# Side-chain changes in a minibinder against a bacterial cytochrome c domain

A tyrosine sits on a helix of our target, a bacterial cytochrome c domain-containing protein, with small alanines around it. Two aspartates lie toward one end of this patch, and a loop bearing an arginine lies at the other. The binder has 64 residues, in two helices joined by a loop. Every structure here is a computed model, and every binding outcome is a prediction from such models, not a measurement.

Target: MLRTTLAVLALSAAGAAYAQDAEVSVAKGERISRIGGCHDCHTAGFNEAGGTIDPATALKGSPVGFQGPWGTTYASNLRMKAREHTEDDFVAYIAALETRPPMPWFNLHYLDETEVRSLHQYIISLGEPGEPTPAYVPPGQPPQSPFIVFAPPTMPGS

Starting binder: LIEIIILFILEQIKEILDEMRKETFKNTIDESEEEREKRRKTLEIIDAIDKTVDELIKIVEALQ

Folding the sequences together gives this model.
Amino acid sequence: MLRTTLAVLALSAAGAAYAQDAEVSVAKGERISRIGGCHDCHTAGFNEAGGTIDPATALKGSPVGFQGPWGTTYASNLRMKAREHTEDDFVAYIAALETRPPMPWFNLHYLDETEVRSLHQYIISLGEPGEPTPAYVPPGQPPQSPFIVFAPPTMPGS
Amino acid sequence: LIEIIILFILEQIKEILDEMRKETFKNTIDESEEEREKRRKTLEIIDAIDKTVDELIKIVEALQ
């Protein structure tokens, strides 16, 4: 009686815990946005504020370009990206995403479906998308924005 | 038994639809407006099929 009751309770508790781990939520999405580094580039002022998220700029992208051999890329407005897709489409979009540096798209492929759905819900919860960031500028063309240059490593004494 | 088999098949169809969605998002860098519109229309078809499968699942579950 007691051992059988404890075993049933333990199995029920394990099942409930597993179901909670698979739960989609805004809170999980916020966590993924932070540890995944979404705010580092897609939230203007985030780094300068020491990781404080300004609701007015959260994931709206940045007007500052990232220049390298690939041209000049911009951290897109993720609020707009999320609104362009249903949750189902966003899962497929993230799973297939490949784009230009410095966006580390390859890391996004390691998110599971629950994590991607949670991220979508979090981004939607941030509110109105605002405006798009500047368009990609091919190599050899001057951007019309401020930009950060990604250069090869500089050797000491050069 | 038959309801269980039908639900399994319907779930397999749902998985195929998910793979079809993923395929529509491959190779999107520098895509044209025409290519984006073709994807949007394909996704509308996938959504319609997906909704139909959902309704079939509800019907089969009601028979249990």
């Amino acid at each position: 009686m007691l051992r059988t009751t404890l075993a049933v309770l333990a199995l029920s508790a394990a099942g409930a815990a597993y179901a909670q781990d698979a739960e989609v939520s805004v809170a999980k999405g916020e966590r993924i946005s932070r540890i995944g580094g979404c705010h580092d580039c897609h939230t203007a002022g985030f780094n300068e504020a020491g990781g404080t998220i300004d609701p007015a700029t959260a994931l709206k992208g940045s007007p500052v370009g990232f220049q390298g051999p690939w041209g000049t890329t911009y951290a897109s407005n993720l609020r707009m990206k999320a609104r362009e897709h249903t949750e189902d489409d966003f899962v497929a979009y993230i799973a297939a995403l490949e784009t230009r540096p410095p966006m580390p798209w390859f890391n996004l492929h390691y998110l599971d479906e629950t994590e991607v759905r949670s991220l979508h819900q979090y981004i939607i919860s941030l509110g109105e998308p605002g405006e798009p960031t500047p368009a990609y500028v091919p190599p050899g063309q001057p951007p019309q924005s401020p930009f950060i240059v990604f250069a090869p490593p500089t050797m000491p004494g050069s | 038994l038959i309801e269980i088999i039908i639900l399994f098949i319907l779930e397999q169809i749902k998985e195929i639809l998910d793979e079809m969605r993923k395929e529509t998002f491959k190779n999107t860098i520098d895509e044209s407006e025409e290519e984006r519109e073709k994807r949007r229309k394909t996704l509308e078809i996938i959504d319609a099929i997906d909704k139909t499968v959902d309704e079939l699942i509800k019907i089969v579950e009601a028979l249990q």

From helix 1 of the binder, F25 rests against target H85, D89, A92 and Y93, R21 forms a salt bridge with target D89, and K22 meets target A95. In the binder's loop, I29 lies against target T99 and R100, while D30 pairs with R100. Binder D18, D47 and D50 sit near like charges, target E113, D89 and D88 respectively. Each design is made from and compared with the reference, the best binder so far.

## Design 1: F25→L

F25→L on the target: probable impairment of binding, and a large one. Phenylalanine touches target H85, D89, A92 and Y93, whereas the leucine variant cannot be placed reliably. Leucine is hydrophobic too, but presumably cannot replace the broad, flat ring.

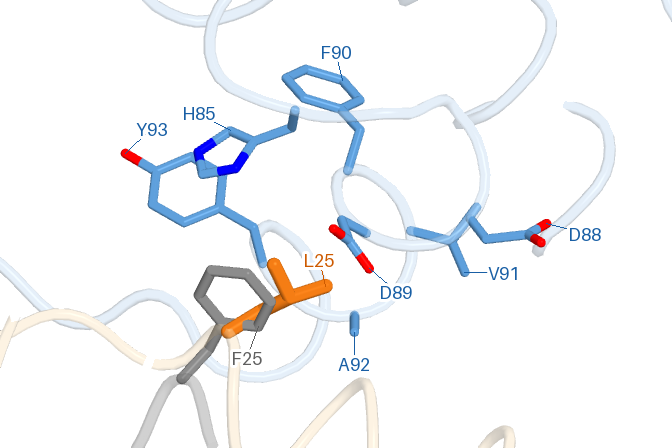
F25→L overlaid on the earlier pose, with the old side chain gray, the new one orange, and target residues including H85, D89, A92 and Y93 blue. Each close-up shows one of several predicted models, with close polar atoms joined by dashes; the text counts only contacts that most of the models share.

## Design 2: T28→S

T28→S is predicted to render the binder more potent at binding the target. This loop position loses a methyl group and keeps its hydroxyl. Neither residue has a lasting target contact, so contacts do not explain the gain. This design becomes the reference.

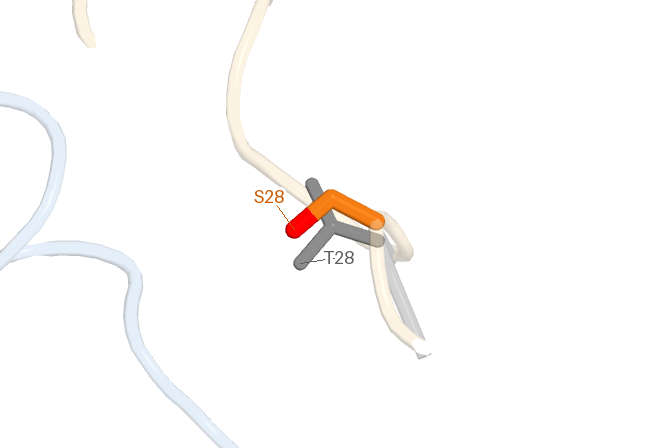
T28→S, with no target residue near enough to draw.

## Design 3: I29→D

If I29→D is introduced, binding is expected to weaken sharply. Isoleucine lies against target T99 and R100. Aspartate instead forms a salt bridge with target K81 and meets Y93 with a hydrogen bond. These polar contacts probably cannot repay the lost packing and the cost of stripping water from a carboxylate.

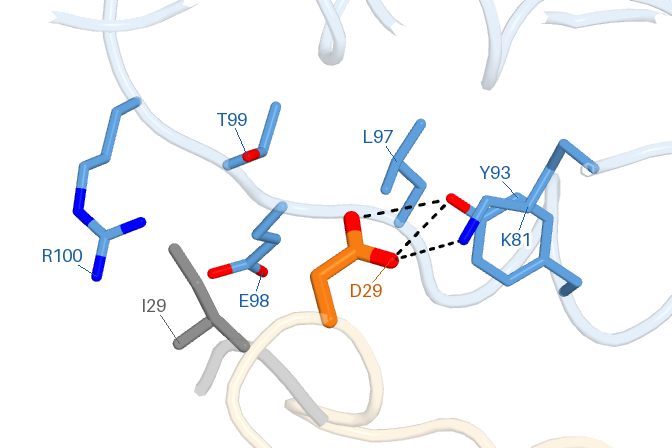
I29→D with target K81, Y93, T99 and R100.

## Design 4: I4→L + D18→L

For I4→L + D18→L, the computed effect on binding is favorable. Both lie in helix 1, where position 4 has no persistent target contact before or after. D18 has none in the reference either, but L18 reaches target A92, as binder K22 now does. Binder D47 also trades its neighbor, target D89, for D88.

Extra nonpolar cover for the alanine may help, though the two changes cannot be credited separately. Both enter the reference.

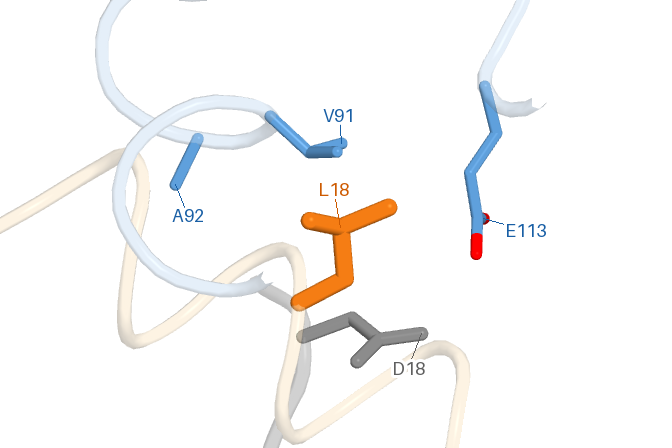
D18→L with target V91, A92 and E113.

## Design 5: F25→W

F25→W on the target: a large predicted impairment. Tryptophan retains the phenylalanine's partners and adds a hydrogen bond to target D89. However, binder R21 loses its salt bridge to D89, and binder D47 leaves the vicinity of target D88. The larger ring seems to fit only by disturbing its surroundings.

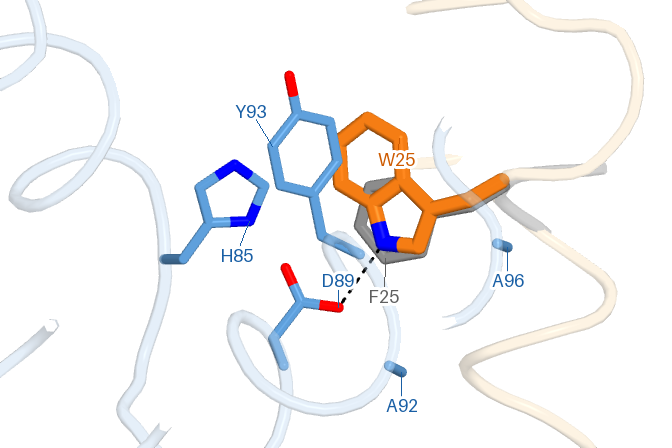
F25→W with target H85, D89, A92 and Y93, the old binder overlaid on the new pose.

## Design 6: K22→I

K22→I makes for a more potent binder in the model. Lysine touches target A92 and A95, and isoleucine extends this to A96. A compact hydrophobic side chain plausibly suits these alanine methyl groups better than a flexible, charged one. Meanwhile binder L18 loses target A92, and binder D47 returns from target D88 to D89. The reference now includes I22.

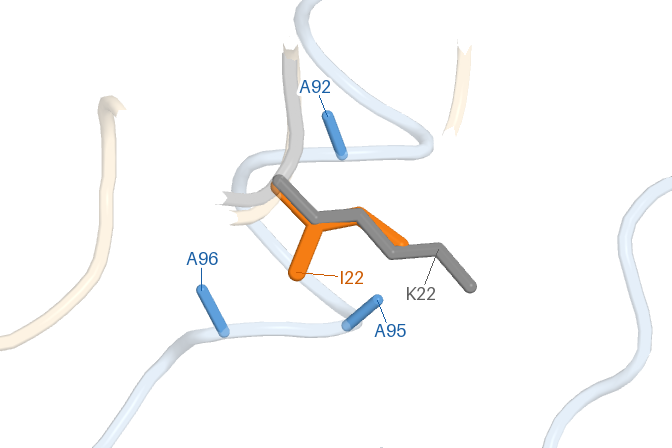
K22→I with target A92, A95 and A96, the old binder overlaid on the new pose.

## Design 7: E15→R

If E15→R is introduced, predicted binding stays about the same. This helix 1 position holds no target contact with either charge, which probably explains the indifference. The reference keeps E15.

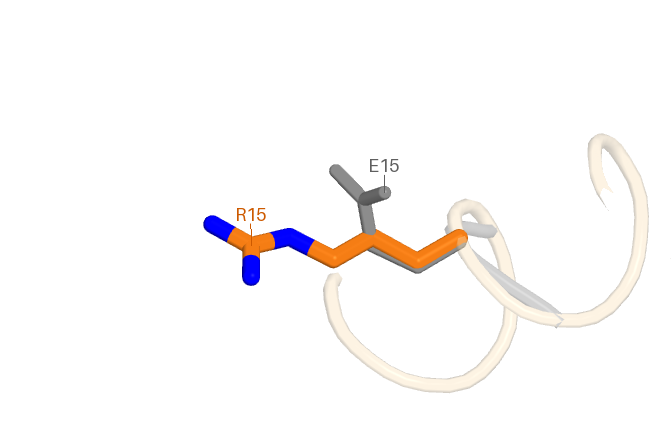
E15→R, the old binder overlaid on the new pose, with no target residue near enough to draw.

## Design 8: F25→Y

The prediction for F25→Y is neutral. Tyrosine preserves the packing against target H85, D89, A92 and Y93 and adds a hydrogen bond to H85. The shared six-membered ring appears to be what matters, while the new bond may merely replace one to water. F25 stays.

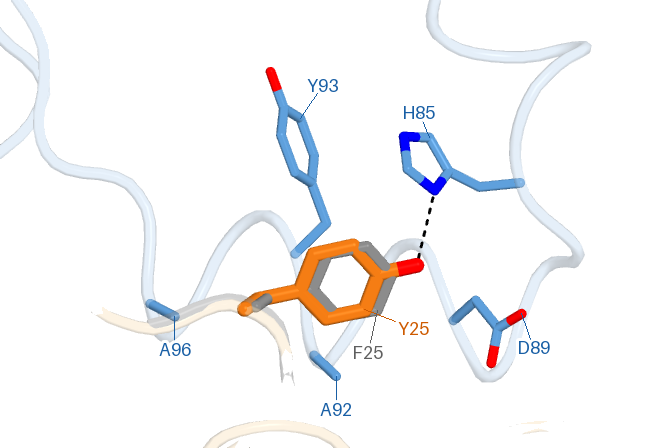
F25→Y with target H85, D89, A92 and Y93.

## Design 9: D47→Y

D47→Y on the target: a predicted wash. The helix 2 aspartate sits near target D89, and tyrosine finds no lasting partner. Removing a like charge looks attractive, but any repulsion here may be weak or offset by something else. The change is not kept.

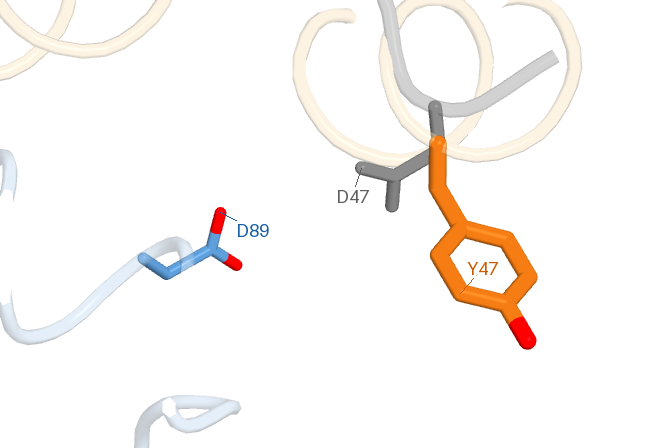
D47→Y with target D89.

## Design 10: L4→K + K26→Y

L4→K + K26→Y is predicted to render the binder much less potent. In the loop, K26 only grazes target A96, while tyrosine settles against it. Position 4 stays out of steady contact. The contacts do not explain the loss, and either change could be responsible.

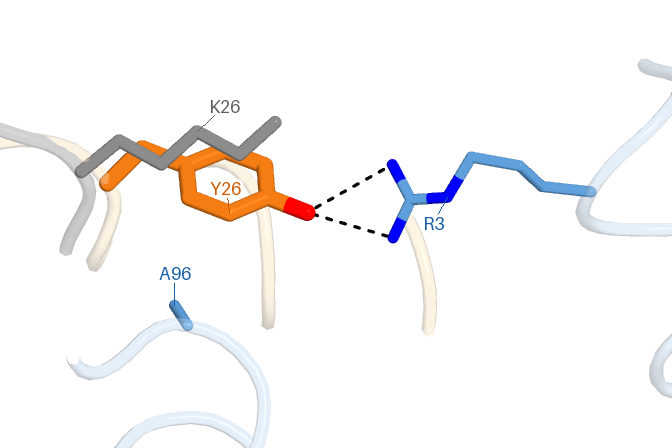
K26→Y with target R3 and A96.

## Design 11: I22→W

If I22→W is introduced, modeled binding weakens greatly. Isoleucine covers target A92, A95 and A96, but with tryptophan no dependable binding arrangement emerges. Alanines let helices approach closely, so there may be too little room for an indole.

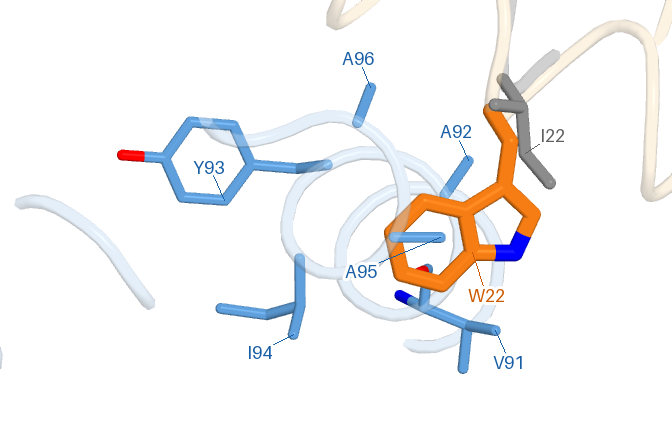
I22→W overlaid on the earlier pose, with target A92, A95 and A96.

## Design 12: K26→N

For K26→N, the computed call is unfavorable. Both side chains only brush target A96, so the contacts offer no explanation. One possibility is that lysine better supports the backbone where helix 1 gives way to the loop.

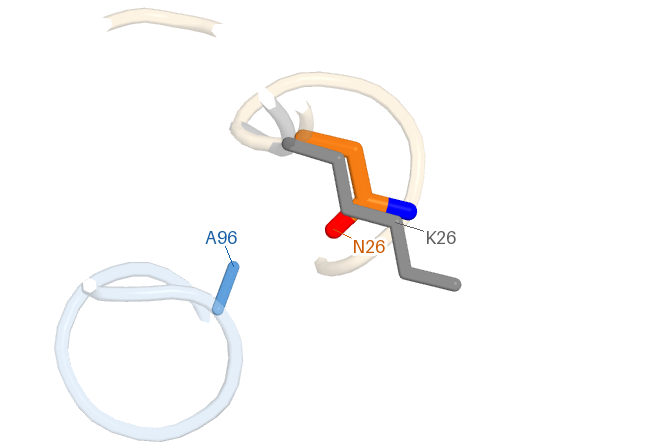
K26→N with target A96.

## Design 13: D47→I

D47→I on the target: a severe predicted impairment. The charge near target D89 is gone, yet the binder has no convincing placement. Tyrosine removes the same charge harmlessly, so the trouble may be how the β-branched isoleucine fits in helix 2.

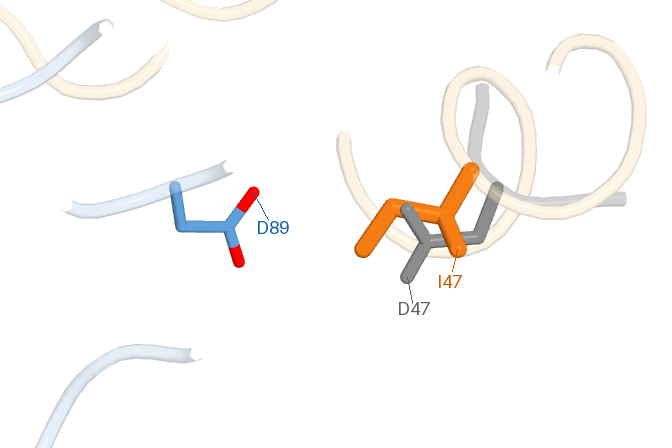
D47→I overlaid on the earlier pose, with target D89.

## Design 14: F25→L

F25→L, now made in the current reference, again leaves the binder far less potent by prediction. The ring's contacts with target H85, D89, A92 and Y93 give way to an uncertain placement. The gains made elsewhere apparently do not make the ring dispensable.

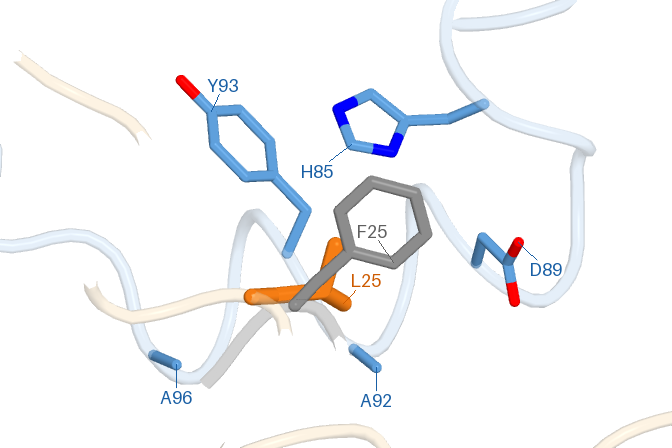
F25→L with target H85, D89, A92 and Y93.

## Design 15: F25→Y + D30→V

If F25→Y + D30→V is introduced, binding is expected to fall steeply. Y25 hydrogen-bonds to target H85 but no longer meets D89. Valine gives up the salt bridge to target R100, and binder I29 shifts from R100 to target E98. Since F25→Y alone is neutral, the likely cause is D30→V, loosening the loop's hold on the arginine.

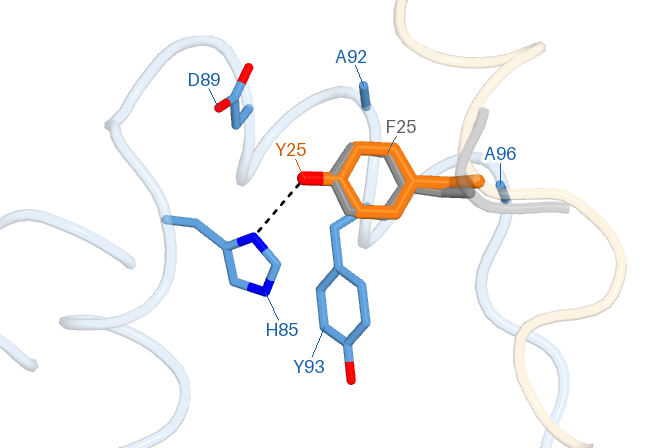
F25→Y with target H85, D89, A92 and Y93.

## Design 16: T24→V + A62→V

The predicted effect of T24→V + A62→V is unfavorable. Neither position, in helix 1 and helix 2 respectively, steadily touches the target before or after, so contacts give no reason. Valine's modest helix propensity might matter, particularly in place of alanine, but neither change is tested alone.

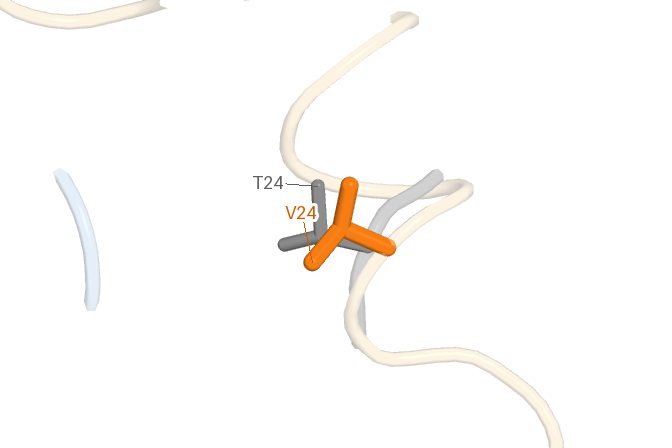
T24→V, with no target residue near enough to draw.

## Design 17: R21→K + I22→K

R21→K + I22→K on the target: a large computed impairment. K21 keeps the salt bridge to target D89 but leans on A92 instead of D88. K22 keeps target A92 and A95 and loses A96. Binder F25 also loses target D89, and binder D50 moves away from target D88. Undoing the gain of design 6 probably contributes, while the share of R21→K is unknown.

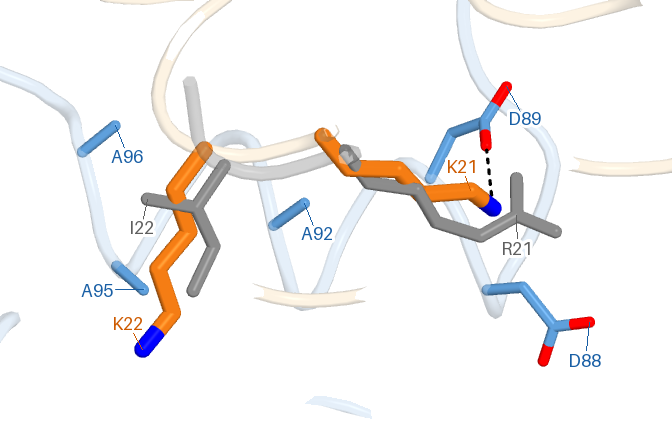
R21→K + I22→K with target D88, D89, A92, A95 and A96.

## Design 18: K26→F + D30→S

K26→F + D30→S is expected to render the binder far less potent. The reference has a glancing contact with target A96 and a salt bridge to R100 at these positions, but the variant yields no trustworthy complex. Losing the bridge would fit design 15, although replacing K26 may also cost something.

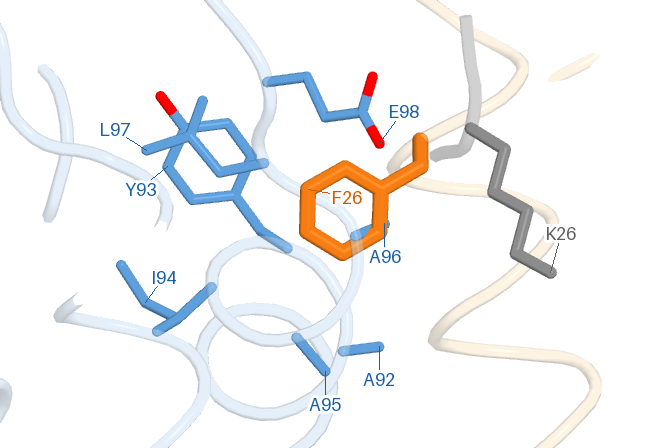
K26→F overlaid on the earlier pose, with target A92 through E98.

## Design 19: F25→R + K26→T

If F25→R + K26→T is introduced, predicted binding weakens drastically. The ring against target H85, D89, A92 and Y93 and the lysine beside A96 are both replaced, and the binder's position becomes uncertain. A charged arginine is probably a poor substitute for that ring, but the two effects cannot be separated.

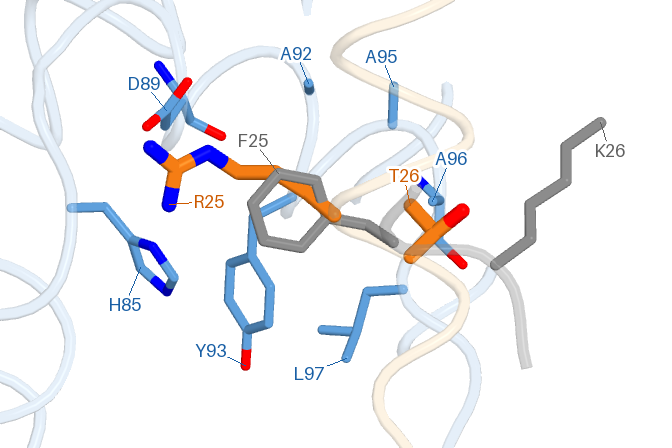
F25→R + K26→T overlaid on the earlier pose, with target H85, D89, A92, Y93 and A96.

## The final binder: I4→L + D18→L + K22→I + T28→S

Design 6 is the best overall. It is predicted to bind far better than the starting binder, and its interface is modeled with confidence.

Final binder: LIELIILFILEQIKEILLEMRIETFKNSIDESEEEREKRRKTLEIIDAIDKTVDELIKIVEALQ

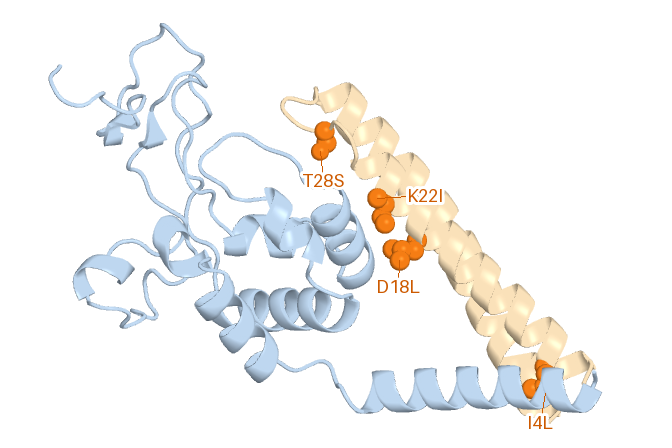
The final complex, with the target pale blue, the binder pale orange, and side chains that differ from the start as orange spheres.

## What this target wants

The predictions favor a six-membered aromatic ring, phenylalanine or tyrosine, at binder position 25, against target H85, D89, A92 and Y93. Beside it, they favor a compact hydrophobic residue, isoleucine, at position 22 over target A92, A95 and A96.

Salt bridges flank this center, from binder R21 to target D89 and from binder D30 to target R100. Binder I29 adds nonpolar packing against target T99 and R100, and binder L43 rests on target D89. The binder's loop also does better with S28 than threonine, and with K26 than asparagine, for reasons the contacts do not reveal.

In the binder, the predictions argue against leucine or tryptophan at 25, tryptophan at 22, aspartate at 29 and isoleucine at 47, and, on the evidence of paired changes, against giving up D30. They favor preserving the fit of these side chains over simply adding a hydrogen bond or removing a nearby like charge.